The target is a bacterial SnoaL-like domain-containing protein: MSRPEPLARWHAIAESRDPAGLAGLLAEDVTFRSPAVHTPQEGRDLTTAYLSAAIVVLGPTLTYVREWYDASSAVLEFRAELDGLSVHGIDMLTWGADGRLTDFTVMVRPFTGLQKLIELMAAELFGQ

The starting design is a minibinder of 63 residues: QPAYDASPEEQLFATRLIEQMNRWFRRNKREGRATPKITKIHKDMTRFLVDDFLGEAGEGLLQ

A model of the two together, with the target as the first chain:
Amino acid sequence: MSRPEPLARWHAIAESRDPAGLAGLLAEDVTFRSPAVHTPQEGRDLTTAYLSAAIVVLGPTLTYVREWYDASSAVLEFRAELDGLSVHGIDMLTWGADGRLTDFTVMVRPFTGLQKLIELMAAELFGQ
Amino acid sequence: QPAYDASPEEQLFATRLIEQMNRWFRRNKREGRATPKITKIHKDMTRFLVDDFLGEAGEGLLQ
């Protein structure tokens, strides 16, 4: 079967590395769960900030390697490399009937890759 | 106490990163870029680093 439209829209944003379409893909009340910060981030504005930074930090080396989906959700396995350190993780997406994402959860391994990701995300969010 | 038994190297990583994030945040405030969104992200990220790596000993690093 073909990809659900929300999943295809996410792939287009990730591939283009252009966050301009994120606000249109996210529900107003979307929840973002980062691989680091314990507290879920509520709302479109916070989620856009985190995902925009992630596109900049991970995008240059990120490759999606496997995916699973149904009518309302997907899991996308990815690999990336940050300063020579391996990053391996998943993006877990859920969308509502209107096709907008209501949950975006990221999990990452190994710990050294996660440490580098946290460092680079902090620099992207705050450093300039 | 931390959420798990962080090594000295992991504790140093967290301490140095929190100190750098606090420096960036103070600069952003001076330059008018400390929006409510950025302030919340800074608070949540520094809280995570204290809770997971440093525990009570790191509470003094929070702003």
């Amino acid at each position: 079967m073909s990809r659900p439209e929300p999943l295809a829209r996410w792939h287009a944003i990730a591939e283009s590395r252009d966050p301009a379409g994120l606000a249109g893909l996210l529900a107003e009340d979307v929840t973002f769960r980062s691989p680091a910060v314990h507290t879920p981030q509520e709302g479109r504005d916070l989620t856009t900030a985190y995902l925009s930074a992630a596109i900049v930090v991970l995008g240059p080396t990120l490759t999606y390697v496997r995916e699973w989906y149904d009518a309302s959700s997907a899991v996308l396995e990815f690999r990336a490399e940050l300063d020579g350190l391996s990053v391996h993780g998943i993006d877990m997406l859920t969308w509502g009937a209107d096709g907008r994402l209501t949950d975006f959860t990221v999990m990452v391994r190994p710990f050294t890759g996660l440490q580098k990701l946290i460092e680079l995300m902090a620099a992207e969010l705050f450093g300039q | 106490q931390p959420a798990y038994d962080a090594s000295p190297e992991e504790q140093l990583f967290a301490t140095r990163l929190i100190e750098q994030m606090n420096r960036w945040f103070r600069r952003n405030k001076r330059e008018g870029r400390a929006t409510p969104k950025i302030t919340k992200i800074h608070k949540d990220m520094t809280r995570f680093l204290v809770d997971d790596f440093l525990g009570e000993a790191g509470e003094g690093l929070l702003q």

The site combines two stretches of the target. Binder helix 1 lies along the C-terminal helix, from target Phe111 to Phe126. Binder helix 2 touches that helix too, and reaches across to target Ala36, Val37, Gln41, Leu46 and Tyr50. All structures and binding outcomes here come from computation, not experiment. Each variant is compared with the parent sequence, meaning the best design up to that point.

## Variant 1: Arg27His

Arg27His, in helix 1, is predicted to bind far worse. Arginine hydrogen-bonds to the backbone of target Phe126 and Gly127, which the shorter histidine may be unable to reach. The variant cannot be placed reliably on the target, so this explanation is an inference.

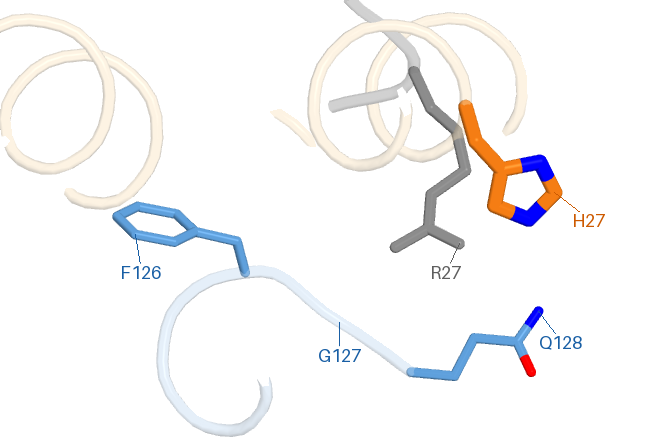
Arg27His beside target Phe126, Gly127 and Gln128, with the old side chain gray, the new one orange and target residues blue. In every panel, a dashed line is a polar contact in that particular model; the discussion ignores those that don't recur across predictions.

## Variant 2: Trp24Tyr

Trp24Tyr is inferior by the score. The helix 1 tryptophan covers target Ala122, Ala123, Phe126 and Gly127. Tyrosine's contacts are uncertain, but its smaller ring probably covers less of this patch.

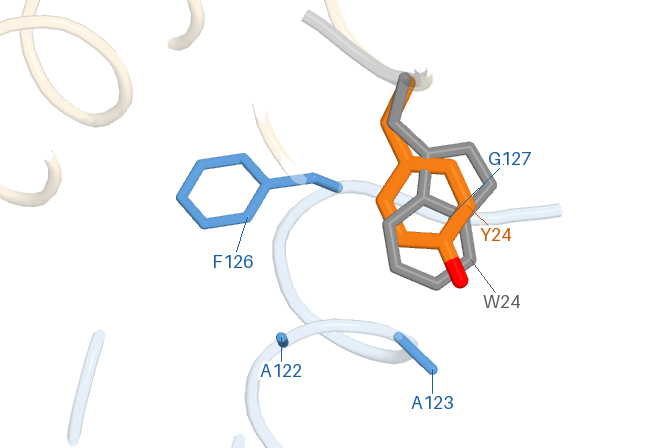
Trp24Tyr with target Ala122, Ala123, Phe126 and Gly127.

## Variant 3: Trp24Arg

With Trp24Arg, the design is predicted to bind far worse. No dependable arrangement emerges, though a flexible, charged side chain seems a poor match for the nonpolar surface under the tryptophan.

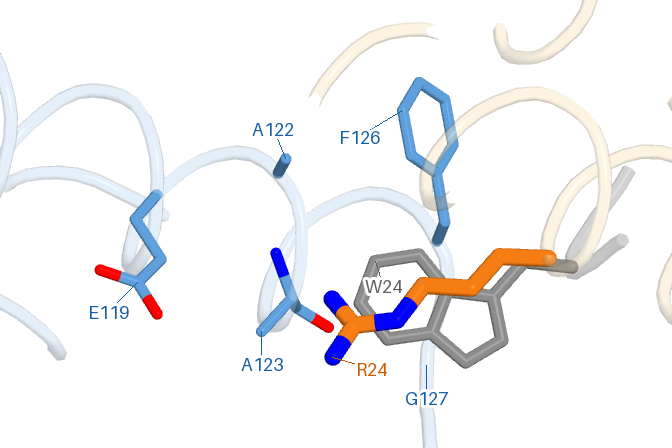
Trp24Arg with target Glu119, Ala122, Ala123, Phe126 and Gly127.

## Variant 4: Phe48Ile

Phe48Ile, in helix 2, is predicted to bind worse. Phenylalanine bridges both stretches of the site, touching target Ala36, Val37 and Ile118. Isoleucine, whose placement is unclear, is also hydrophobic but may be too short to span them.

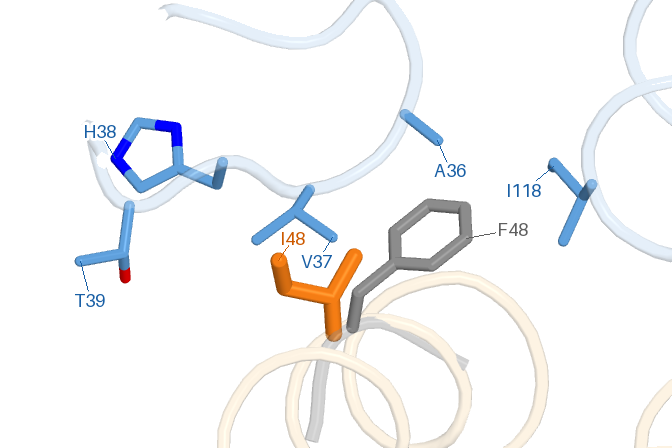
Phe48Ile overlaid on the parent's pose, with target Ala36, Val37, His38, Thr39 and Ile118.

## Variant 5: Lys40His

By the score, Lys40His is far inferior. This helix 2 lysine rests against target Leu46, presumably through its flexible hydrocarbon stem. A rigid, polar ring may not reproduce that contact, although the modelled complex is too uncertain to tell.

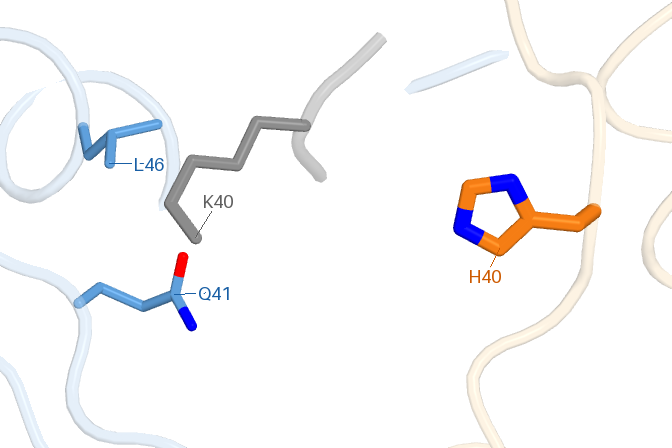
Lys40His overlaid on the parent's pose, with target Gln41 and Leu46.

## Variant 6: Trp24Met

Trp24Met is predicted to bind far worse, and its contacts are unresolved. Hydrophobicity alone apparently cannot replace tryptophan over target Ala122 and Phe126. Since tyrosine costs less than methionine or arginine, a broad aromatic face seems to matter.

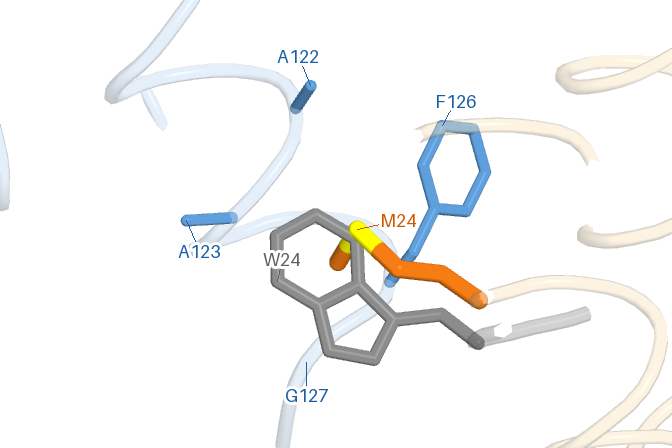
Trp24Met with target Ala122, Ala123, Phe126 and Gly127.

## Variant 7: Asp44Gln

Asp44Gln, in helix 2, is inferior by the score. Aspartate hydrogen-bonds to target Gln41. Glutamine adds length and removes charge, and without a trustworthy structure either change could be responsible.

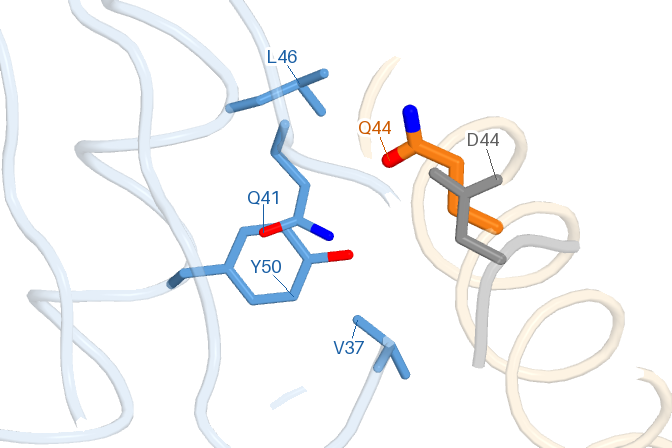
Asp44Gln with target Val37, Gln41, Leu46 and Tyr50.

## Variant 8: Asp44Asn

The Asp44Asn variant is predicted to bind worse. Whether it keeps the bond to target Gln41 is unknown. Asparagine nearly matches aspartate in size, which suggests that the carboxylate itself, a strong hydrogen-bond acceptor, is useful.

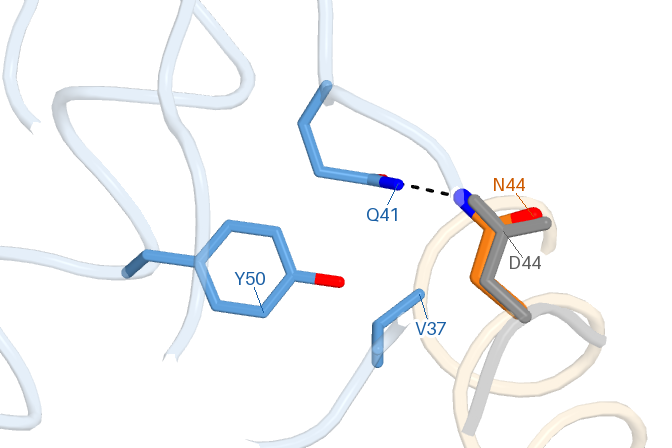
Asp44Asn with target Val37, Gln41 and Tyr50.

## Variant 9: Arg33Asp

Arg33Asp, in the loop between the binder's helices, is far inferior by the score. Arginine only grazes target Gln128, and the variant has no well-defined binding mode. The contacts do not explain so large a loss.

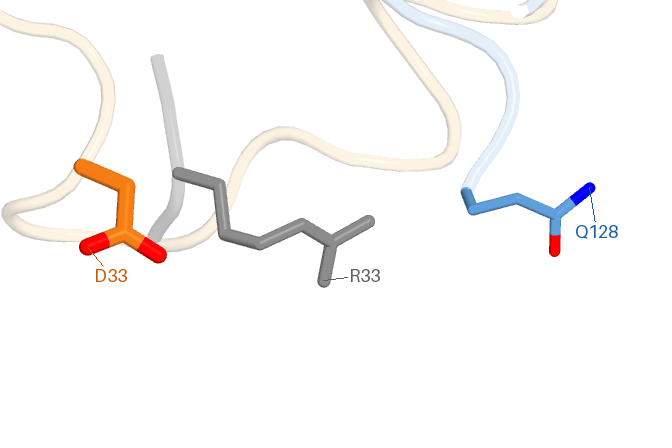
Arg33Asp overlaid on the parent's pose, with target Gln128.

## Variant 10: Asp44Ser

Asp44Ser is predicted to bind far worse. Its geometry is in doubt, but serine lacks the charge and may also fall short of target Gln41, which would explain why it fares worse than either amide.

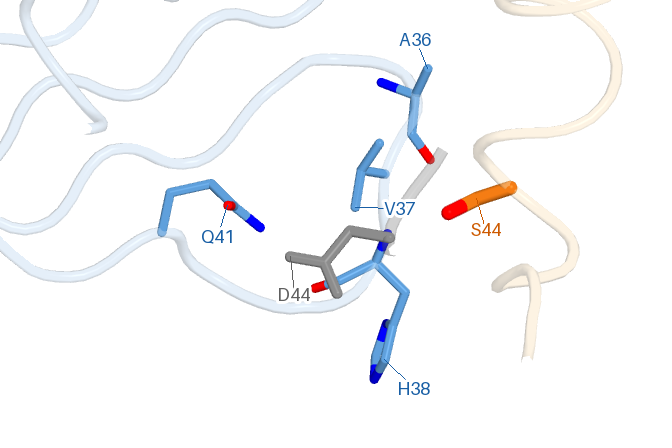
Asp44Ser overlaid on the parent's pose, with target Ala36, Val37, His38 and Gln41.

## Variant 11: Asn28Val

In helix 1, Asn28Val is far inferior by the score. Asparagine hydrogen-bonds to the backbone of target Phe126. Valine's side chain cannot do this, and no compensating contact can be established.

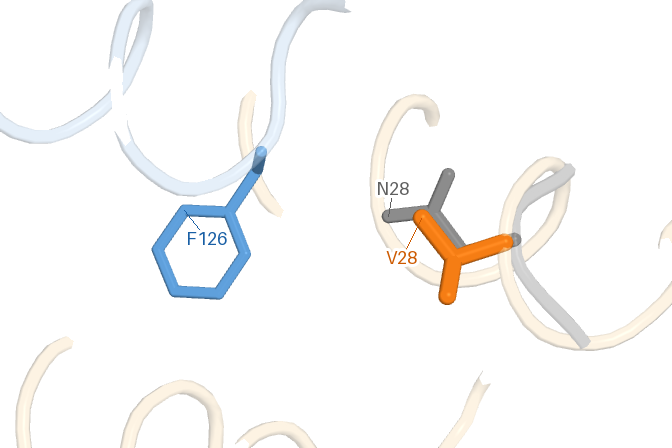
Asn28Val overlaid on the parent's pose, with target Phe126.

## Variant 12: Asn28Leu

Asn28Leu is predicted to bind far better. The hydrogen bond to the backbone of target Phe126 gives way to nonpolar packing against that residue, already surrounded by binder Met21, Trp24, Ile38, Ile41, His42 and Met45. Valine forfeits the same bond, so shape probably separates the two: leucine reaches farther and suits a helix better than a beta-branched residue does. Leu28 enters the parent sequence.

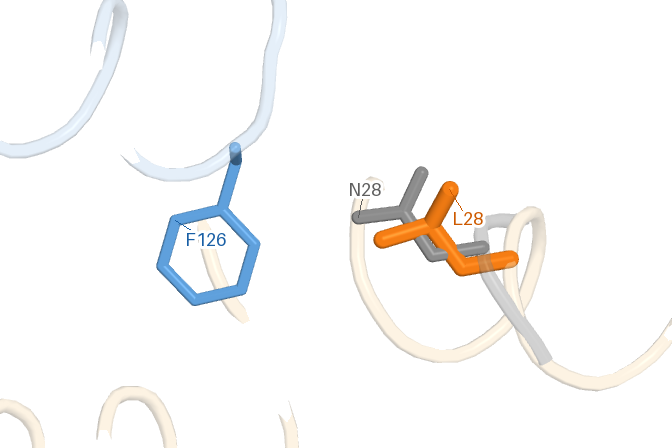
Asn28Leu with target Phe126.

## Variant 13: Lys37Val

Lys37Val, in helix 2, is far superior by the score. Lysine touches target Asp45, Leu46 and Ala49, while valine keeps only the first two. Elsewhere, binder Arg33 gains a hydrogen bond to the backbone of target Gln128, and binder Asp52 meets target His38. A compact, nonpolar side chain may suit target Leu46 and let the binder settle differently. Val37 is carried forward with Leu28.

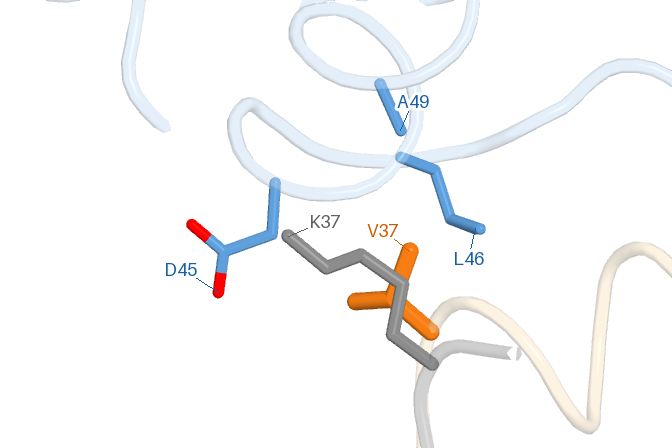
Lys37Val with target Asp45, Leu46 and Ala49.

## Variant 14: Asp52Asn

Asp52Asn is predicted to bind about as well as the parent sequence. The helix 2 aspartate lies against target His38 and hydrogen-bonds to it, whereas asparagine makes no lasting contact. Binder Arg27 gains a bond to the backbone of target Gly127, perhaps offsetting the loss. Asp52 is retained.

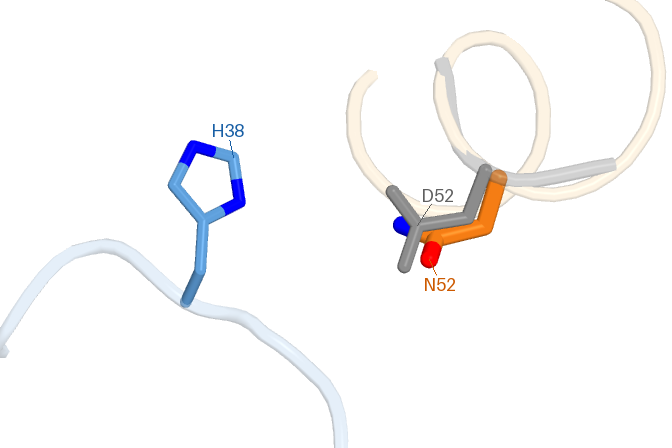
Asp52Asn with target His38.

## Variant 15: Phe13Trp

With Phe13Trp, in helix 1, the design is predicted to bind better. Phenylalanine touches only target Gln115. Tryptophan keeps that contact, extends to target Ile118 and Glu119, and hydrogen-bonds to the glutamate. Its larger ring and its NH donor, which phenylalanine lacks, plausibly account for the gain. Trp13 joins the parent sequence.

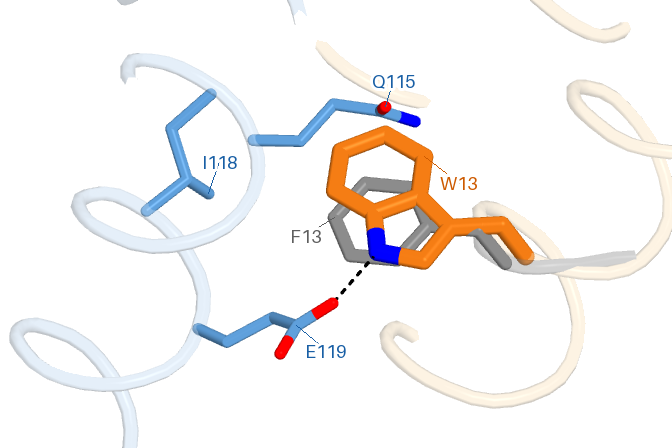
Phe13Trp with target Gln115, Ile118 and Glu119.

## Variant 16: Arg33Glu

Arg33Glu leaves the score essentially unchanged. The loop arginine's hydrogen bond to the backbone of target Gln128 disappears, and glutamate finds no stable partner, so that bond appears dispensable. Arg33Asp is tested in a different parent sequence, so its large loss could reflect either the side chain or the background. Arg33 stays.

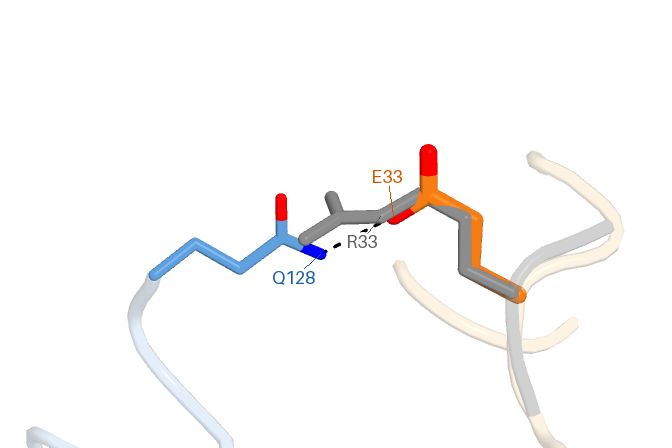
Arg33Glu with target Gln128.

## The resulting design

The best design overall is Phe13Trp + Asn28Leu + Lys37Val, which has a confidently modelled interface and is predicted to bind far better than the start.

Its sequence is: QPAYDASPEEQLWATRLIEQMNRWFRRLKREGRATPVITKIHKDMTRFLVDDFLGEAGEGLLQ

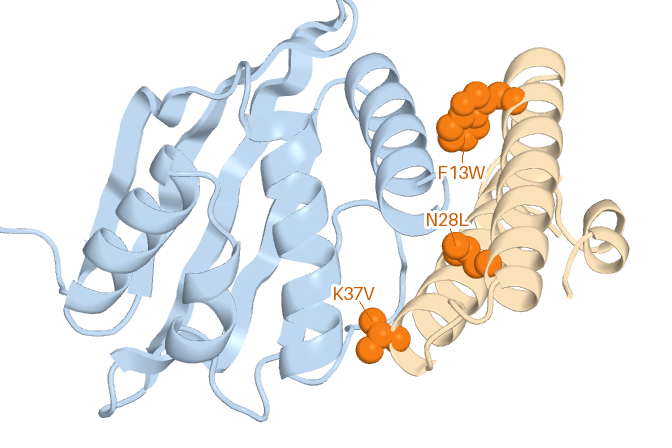
The final complex, with the target pale blue, the binder pale orange and the side chains of Phe13Trp + Asn28Leu + Lys37Val as orange spheres.

## What this target wants

The predictions favor a largely nonpolar enclosure around target Phe126, including tryptophan at binder position 24 and leucine at 28. Beside target Leu46, they favor a compact valine at binder position 37 and lysine over histidine at 40. Aromatic side chains are preferred near target Ile118, with phenylalanine at binder position 48 and tryptophan at 13, where it also donates a hydrogen bond to target Glu119.

The polar contacts that appear worth keeping are binder Arg27 to the target's C-terminal backbone and binder Asp44 to target Gln41. Those of binder Asp52 and Arg33 seem optional once Leu28 and Val37 are present.

In the binder, the predictions argue against smaller or nonaromatic replacements for Trp24, histidine at 27 or 40, valine at 28, isoleucine at 48, neutral polar residues at 44 and, at least in the starting background, aspartate at 33.